Mutating an antibody Fv against a Nocardia recombinase family protein

The target is a recombinase family protein from Nocardia, possibly a single domain of it: MIMLTIPAAIGYVRSDISGLRQQWDEIQIRSVARRLGYTLAKTIVSGPYTENPVQRLIDTVQTREAEAVIVPSADHFDGEVPTELVAVADVITVSPEQTYARWIIPPDAPADMGSR

The starting Fv, with heavy (H:) and light (L:) chains each numbered sequentially, and target residues left unprefixed below: VH: DVQLQESGPSLVKPSQTLSLTCSVTGDFNKGSYRSWIRKFPGNRLEYMGFVSYTGSTDYNPSLKSRISITRDTSKNQYYLDLNSVTTEDTATYYCANSSGDYWGQGTLVTVSA VL: DIVLTQSPATLSVTPGNSVSLSCRASQSIDNVLHWYQQKSHESPRLLIKYAKTLLSGIPSRFSGSGSGTDFTLSINSVETEDFGMYFCQQSFSSPETFGGGTKLEIK

Here is the predicted structure of the unmutated complex.
């Protein structure tokens, strides 16, 4: 039997952004993952002094063969979802709920294509 | 280090809109959510809501019909508007970052005819 | 809404003695309970986050314990600067709520 049907997602949270609401943000990530049909493999928590947090997230996505990253909002990426992250996985924000789709964002894509 | 300071009128008439500003200086990207909390006479604290740097909001349901929290990132200022105030809105109003470790000094707003 | 009940409402203590302050939640909030100190005419000061984690710069005489519904803030050898109000806060569930406070005063 091959279990091919449940794609993996990685949660991502910056503890300095969530602050005291971190558990709430992690609960929302889990809820979105379940509703969208992902298995949440883990949630990565980065602090303000974490070195190269986006690259570490990319490495985890690739190691876990995750198809998506779920994050509370673009605030956790200092206001802008990294194009290098979207190159390796869908990025899903919780509030507002948006999907930055991996397949449709080549390096030179128009900026307005990331809002779907 | 982050510094927050509330400003606005200290007296508001019933039925008017209470409008306050939170000015943030220092490392203003740290704890990007900005919360508003108020303390009533009698030492009761109420969490009112927050706005994030990108504009996402979450409001206490008890205030949802009357509250608006906004920001101007170019000025690093965050705003509270509370509509249709009554004397029961008399309180000291604080802004705070999402980590809870930085608070403004608070501003007392009295709602009186 | 999750109700946090703090007891006692007022606690009188002689400096040098130790005290414990209680916060009880109306439902389990895991460890998502924070403690603040507020002195007269000052803003709240976060002492402890997530039930037990002491913030930088807070004296080691402060400690927190508990999980689920029952939480305790302990102050070993109370000092004169410790007098004031103490509030617990939960951020487990929206809306965030605060307890009614405990006043720590000199005996």
């Amino acid at each position: 039997m091959i279990m091919l049907t449940i794609p993996a997602a990685i949660g991502y949270v910056r503890s300095d952004i969530s602050g005291l609401r971190q558990q709430w943000d992690e609960i929302q990530i889990r809820s979105v993952a379940r509703r969208l049909g992902y298995t949440l493999a883990k949630t990565i928590v980065s602090g303000p002094y974490t070195e190269n947090p986006v690259q570490r997230l990319i490495d985890t996505v690739q190691t876990r063969e995750a198809e998506a990253v779920i994050v509370p909002s673009a605030d956790h990426f200092d206001g802008e979802v990294p194009t290098e992250l979207v190159a390796v996985a869908d990025v899903i924000t919780v509030s507002p709920e948006q999907t930055y789709a991996r397949w449709i964002i080549p390096p030179d894509a128009p900026a307005d294509m990331g809002s779907r | 280090d982050v510094q927050l300071q509330e400003s606005g009128p200290s007296l508001v008439k019933p039925s008017q809109t209470l409008s306050l500003t939170c000015s943030v200086t220092g490392d203003f990207n740290k704890g990007s959510y900005r919360s508003w909390i108020r303390k009533f006479p009698g030492n009761r604290l109420e969490y009112m809501g927050f706005v994030s740097y990108t504009g996402s909001t979450d409001y206490n349901p008890s205030l949802k019909s009357r509250i608006s929290i906004t920001r101007d990132t170019s000025k690093n200022q965050y705003y509270l508007d509370l509509n249709s105030v009554t004397t029961e809105d008399t309180a000291t109003y604080y802004c705070a970052n999402s980590s809870g470790d930085y608070w403004g000094q608070g501003t007392l707003v009295t709602v009186s005819a | 809404d999750i109700v946090l009940t703090q007891s006692p409402a007022t606690l009188s203590v002689t400096p040098g003695n130790s005290v414990s302050l209680s916060c009880r939640a109306s439902q389990s909030i895991d460890n998502v309970l924070h403690w603040y100190q507020q002195k007269s005419h000052e803003s709240p000061r976060l002492l402890i986050k997530y039930a037990k984690t002491l913030l930088s710069g807070i004296p080691s005489r402060f400690s927190g314990s508990g999980s689920g519904t029952d939480f305790t803030l302990s102050i070993n050898s109370v000092e004169t600067e410790d007098f004031g109000m103490y509030f617990c806060q939960q951020s487990f569930s929206s809306p965030e709520t605060f307890g009614g406070g405990t006043k720590l005063e000199i005996k």

All structures here are predicted, and every verdict on binding is computed from them rather than measured.

Round 1. The mutations are H:Thr54 to Asn and H:Ser99 to Arg. In CDR-H2, the threonine hydrogen-bonds to Asp75 and rests against Ala74 and Gly79, while the CDR-H3 serine grazes Asp16, Gly19 and Leu20. For this binder, the pair is predicted to hinder binding severely. No reliable complex emerges, so the cause is open: losing the threonine hydroxyl or crowding in an arginine could each be responsible.

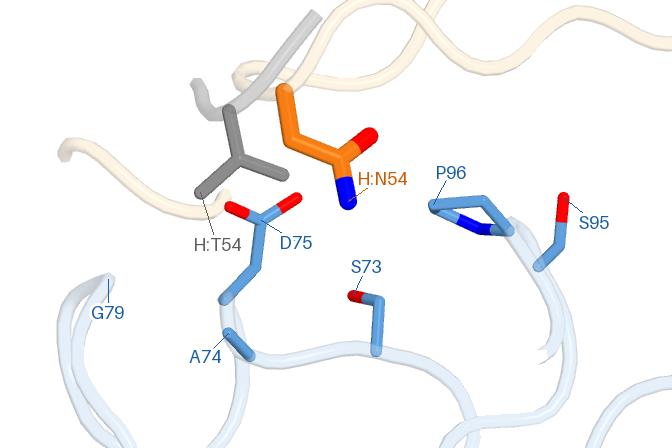
H:Thr54 to Asn near target Ala74, Asp75 and Gly79, with the old side chain in gray, the new one in orange and target residues in blue. Only one of the repeated predictions is pictured each time, with dashes for its possible hydrogen bonds; the text counts only contacts that most of the models share.

Round 2. H:Thr54 to Ser shortens the Asp75 partner, and L:Val32 to Ser replaces a CDR-L1 residue lying against Gln23. Scoring the pair suggests essentially unchanged binding, and the starting design remains the incumbent. H:Ser54 keeps the hydrogen bonds to Asp75 without the threonine's packing, and L:Ser32 hydrogen-bonds to Gln23. The hydroxyl at H:54 probably matters more than the methyl.

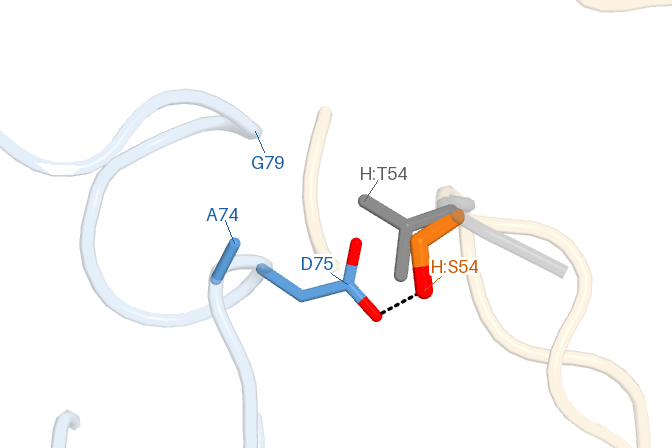
H:Thr54 to Ser beside target Ala74, Asp75 and Gly79.

Round 3. Next come H:Gly100 to Leu, at a CDR-H3 position just brushing Leu20, and L:Phe92 to Val, where a CDR-L3 ring leans on Gln23. For this variant, the predicted strength of binding shrinks sharply. Its placement is too uncertain to read contacts from. The glycine may leave no room for a side chain, or valine may be too short to replace the ring.

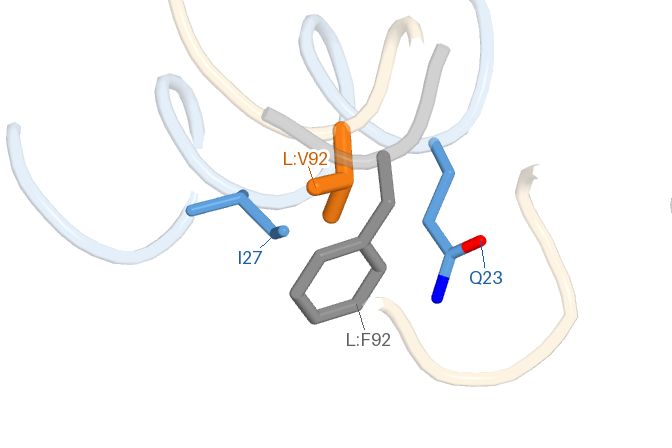
L:Phe92 to Val with target Gln23 and Ile27.

Round 4. L:Tyr50 to Trp alters a CDR-L2 residue that hydrogen-bonds to the Gly19 backbone, and L:Phe92 to Leu replaces the ring against Gln23. The predicted summary: a large improvement, and a new incumbent carrying both. L:Trp50 stacks against Gln23 and hydrogen-bonds to it, while L:Leu92 reaches Ile27. The two plausibly divide up this helix, with indole suiting the glutamine amide and leucine the hydrophobic isoleucine, though their shares cannot be separated.

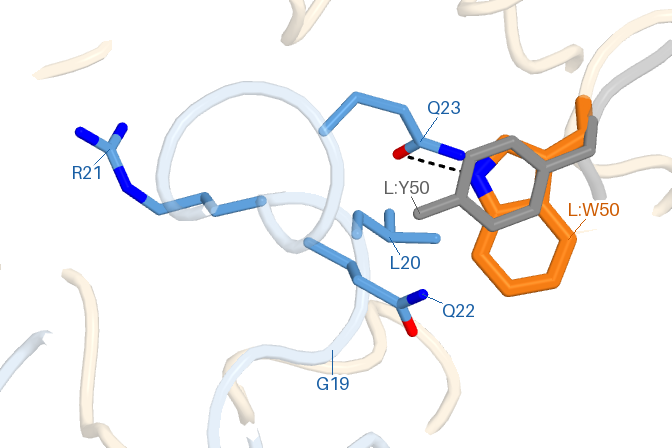
L:Tyr50 to Trp beside the target stretch from Gly19 to Gln23.

Round 5. H:Ser32 to Asp changes a CDR-H1 residue in faint contact with Ile17, and L:Val32 to Leu enlarges a neighbor of Gln23. For this binder, the mutations are expected to hinder binding badly. The model finds no convincing way to dock it. A charge beside Ile17 could be costly, as could extra bulk at a light-chain site that accepted the smaller serine.

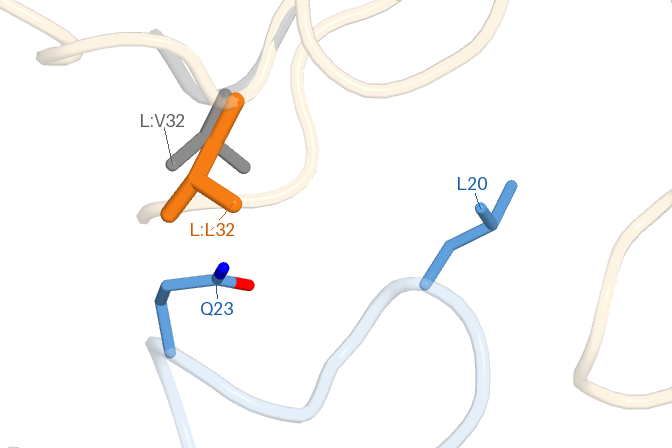
L:Val32 to Leu, laid onto the earlier design's pose, with target Leu20 and Gln23.

Round 6. Two CDR-H2 rings change: H:Phe50 to Glu, where the ring lies against Arg21, and H:Tyr53 to Gly, where the backbone hydrogen-bonds to Asp75. Scoring this pair suggests much poorer binding, with no dependable pose. Glutamate might seem a natural partner for arginine, but Arg21 already pairs with H:Asp58 and L:Glu96 in the starting design. A third acid may be a poor trade for an aromatic surface.

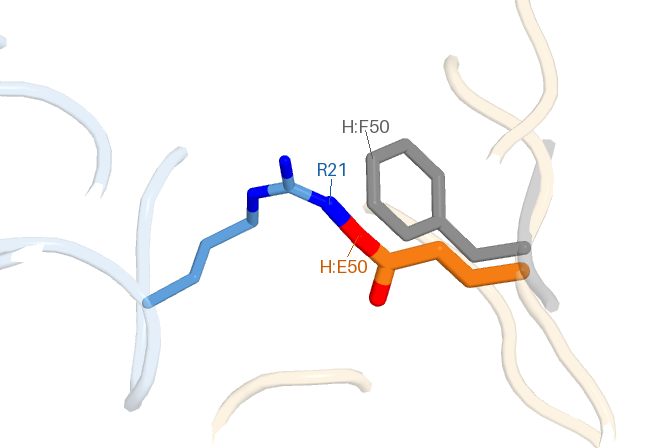
H:Phe50 to Glu next to target Arg21.

Round 7. In CDR-L3, L:Ser91 to Trp replaces a residue that touches Leu20 and hydrogen-bonds to its backbone, and L:Ser94 to Ile replaces one against Trp24. For this variant, the modelled strength of binding drops steeply. The predicted docking is unreliable. Tryptophan removes a bonding hydroxyl and may not fit beside Leu20, although isoleucine could also contribute.

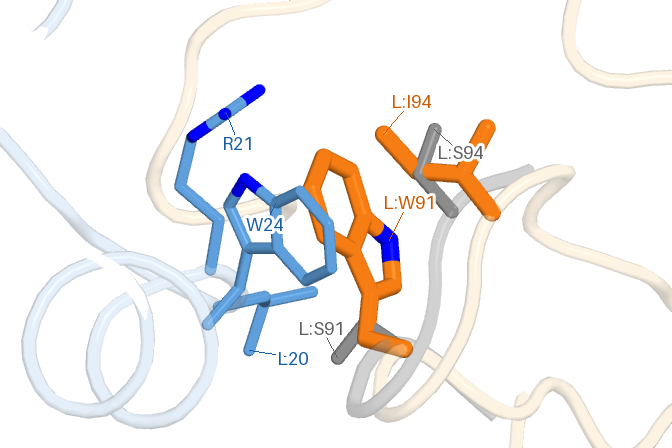
L:Ser91 to Trp and L:Ser94 to Ile with target Leu20, Arg21 and Trp24.

Round 8. H:Tyr33 to Phe removes a hydroxyl from a CDR-H1 ring that lightly touches Ile17, Asp25, Ser73, Asp75 and His76. H:Tyr53 to Trp enlarges the residue whose backbone binds Asp75. The computed summary: a setback. H:Phe33 settles against Asp75, and H:Trp53 keeps the backbone bond without adding contacts. These mostly polar surroundings may prefer tyrosine, but the contacts do not clearly explain the loss.

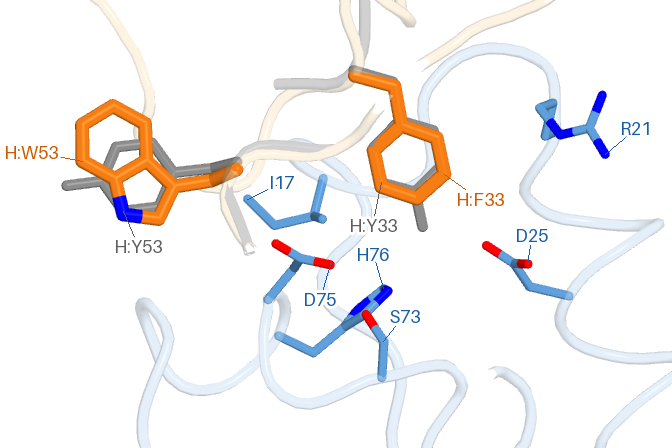
H:Tyr33 to Phe and H:Tyr53 to Trp among target Ile17, Asp25, Asp75 and His76.

Round 9. H:Ser99 to Leu alters a residue skimming Gly19 and Leu20, and L:Lys49 to Asp reverses the charge of a framework residue resting on Leu20. For this binder, the pair is predicted to hinder binding greatly. H:Leu99 meets Gly19 and new contacts appear with Arg21 and Gln22, but L:Asp49 hardly reaches Leu20. Trading lysine's long aliphatic stem for a short acid may leave that leucine poorly covered.

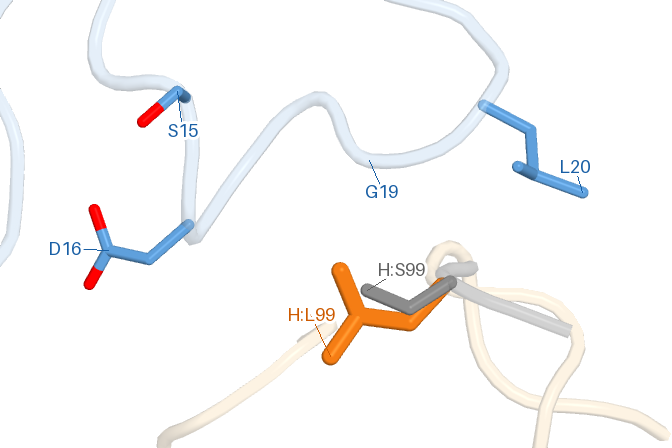
H:Ser99 to Leu near target Asp16, Gly19 and Leu20.

Round 10. H:Gly31 to Ala and H:Ser32 to Thr each add a methyl in CDR-H1. Both original residues graze Ile17, and the glycine also brushes Asp75. Scoring them suggests about the same binding, so the round 4 incumbent stays. The contacts remain faint, with H:Thr32 also just reaching Asp16. These additions are probably too small to engage much new surface.

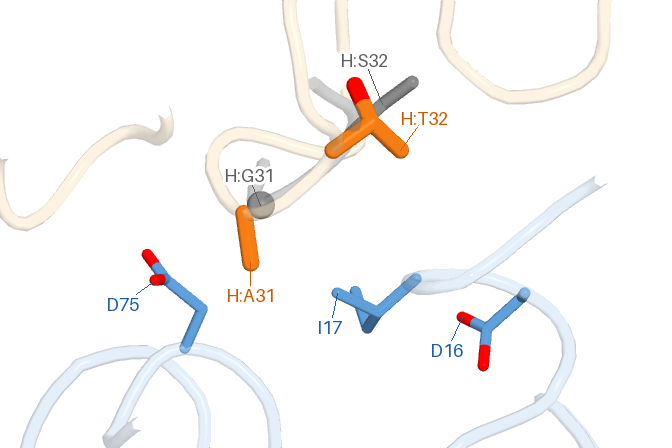
H:Gly31 to Ala and H:Ser32 to Thr with target Asp16, Ile17 and Asp75.

Round 11. The CDR-H3 mutations are H:Ser98 to Arg and H:Ser99 to Glu. The first serine hydrogen-bonds to the backbones of Ile17 and Leu20, and the second sits loosely by Gly19 and Leu20. For this variant, the expected strength of binding falls heavily, and no trustworthy complex forms. This close approach to the target backbone likely needs small residues. Arg, Leu and Glu at H:99 have all accompanied large losses, though never as lone mutations.

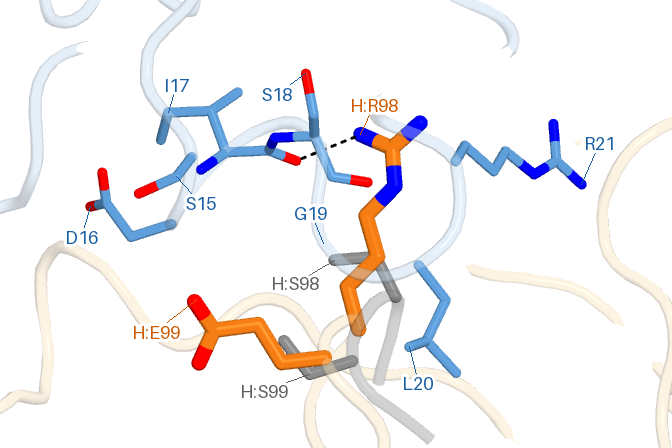
H:Ser98 to Arg and H:Ser99 to Glu along target Asp16 to Arg21.

Round 12. H:Gly31 to Tyr puts a ring where glycine only brushes Ile17 and Asp75. H:Ser56 to Gln replaces a CDR-H2 residue hydrogen-bonded to Ser95. The predicted summary: an improvement, and both join the incumbent. H:Tyr31 spreads across Ile17, Asp75, Asp78 and Gly79 and hydrogen-bonds to the Asp78 backbone. H:Gln56 trades its predecessor's bonds for packing against Ser73 and Ser95. The unchanged H:Tyr33 now touches Ser18 and hydrogen-bonds to Asp25 and His76, so the gain may come from a better-seated loop as well as added surface.

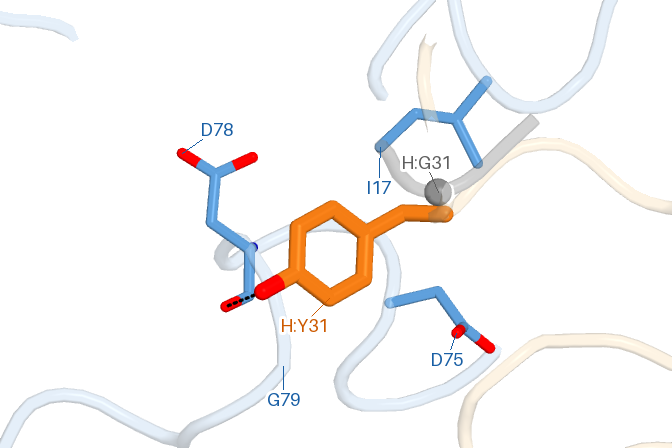
H:Gly31 to Tyr with target Ile17, Asp75, Asp78 and Gly79.

Round 13. H:Asn29 to Ser shortens a CDR-H1 residue hydrogen-bonded to Asp16, and H:Tyr31 to Arg replaces the ring spanning Ile17 to Gly79. Together they are predicted to hinder binding. H:Ser29 makes no lasting contact. H:Arg31 touches Ile17 and forms a salt bridge with Asp16, but sits near the like-charged Arg14, and H:Tyr33 loses its recent gains. One salt bridge apparently cannot offset the repulsion and lost bonds.

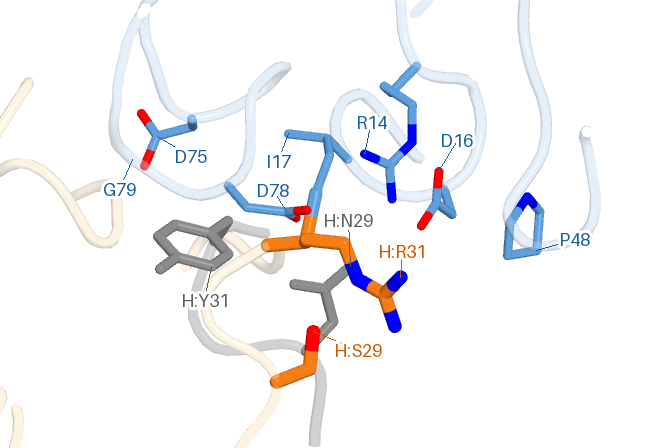
H:Tyr31 to Arg and H:Asn29 to Ser near target Arg14, Asp16, Ile17 and Asp78.

Round 14. H:Tyr31 to Leu swaps the ring bonded to Asp78 for an aliphatic group, and H:Gly100 to Val adds a side chain beside Leu20. Scoring the pair suggests far poorer binding. H:Leu31 still touches Ile17, Asp75 and Asp78 but cannot make the hydrogen bond, and H:Val100 finds no steady partner. H:Tyr33 lets go of Ser18 and His76, and H:Tyr53 of Asp75. Either mutation could be unseating the heavy chain; both replacements of H:Gly100 have come with large losses.

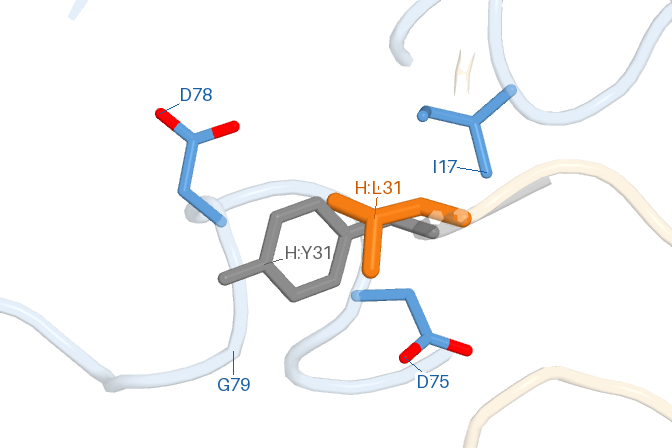
H:Tyr31 to Leu with target Ile17, Asp75, Asp78 and Gly79.

Round 15. H:Tyr31 to Gln again changes the ring by Asp78, this time with L:His34 to Phe, at a CDR-L1 position against Leu20. For this variant, the predicted strength of binding shrinks drastically, leaving its placement unresolved. Glutamine lacks tyrosine's broad face, but even glycine at H:31 permitted docking. That casts some suspicion on phenylalanine, which is larger and less polar than histidine.

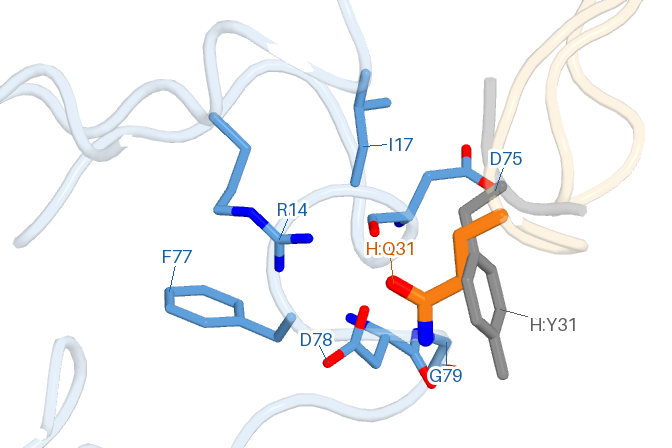
H:Tyr31 to Gln, laid onto the earlier design's pose, with target Ile17, Asp75, Asp78 and Gly79.

Round 16. H:Tyr53 to Gly strips the side chain from a residue bonded to Asp75 through its backbone. L:Ser91 to Thr adds a methyl to one hydrogen-bonded to the Leu20 backbone. The computed summary: an improvement, with both kept in the incumbent. Both bonds survive, and L:Thr91 also nestles against Leu20. H:Tyr33 gains a backbone bond to Ile17 and H:Gln56 reaches Pro96, while H:Tyr31 and H:Thr54 shed some packing. Threonine plausibly fills a small gap while preserving the hydroxyl. The H:53 ring looks dispensable here, which points toward H:Phe50 to Glu as the trouble in round 6.

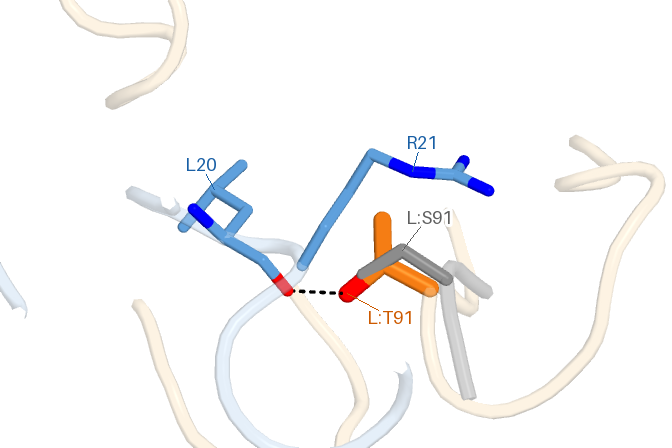
L:Ser91 to Thr beside target Leu20 and Arg21.

The best design carries H:Tyr31, H:Gly53, H:Gln56, L:Trp50, L:Thr91 and L:Leu92. It has a confidently modelled interface and is predicted to bind far better than the start: VH: DVQLQESGPSLVKPSQTLSLTCSVTGDFNKYSYRSWIRKFPGNRLEYMGFVSGTGQTDYNPSLKSRISITRDTSKNQYYLDLNSVTTEDTATYYCANSSGDYWGQGTLVTVSA VL: DIVLTQSPATLSVTPGNSVSLSCRASQSIDNVLHWYQQKSHESPRLLIKWAKTLLSGIPSRFSGSGSGTDFTLSINSVETEDFGMYFCQQTLSSPETFGGGTKLEIK

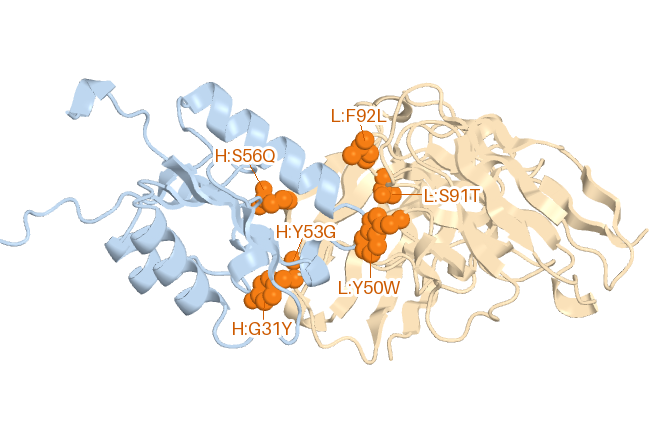
The whole final complex, with the target pale blue, the binder pale orange and side chains that differ from the start as orange spheres.

What does this target want? Since mutations came in pairs, each preference is an inference. Around Ile17 to Arg21, the predictions favor a close fit: small residues at H:98 to H:100, a compact hydroxyl at L:91, and L:His34 and L:Lys49 against Leu20. Arg21 is served by the H:Phe50 ring and two acids, H:Asp58 and L:Glu96. The neighboring helix suits tryptophan at L:50 for Gln23, leucine at L:92 for Ile27, and a small residue at L:32.

Around Asp75, the predictions favor hydrogen-bond donors: hydroxyls at H:52 and H:54 and the backbone at H:53. Tyrosines at H:31 and H:33 combine broad contact with bonds to Asp78, Asp25 and His76, while H:Asn29 holds Asp16. They disfavor bulk or charge in CDR-H3, larger side chains crowding Leu20, new acids at H:32, H:50 or L:49, and a positive charge near Arg14.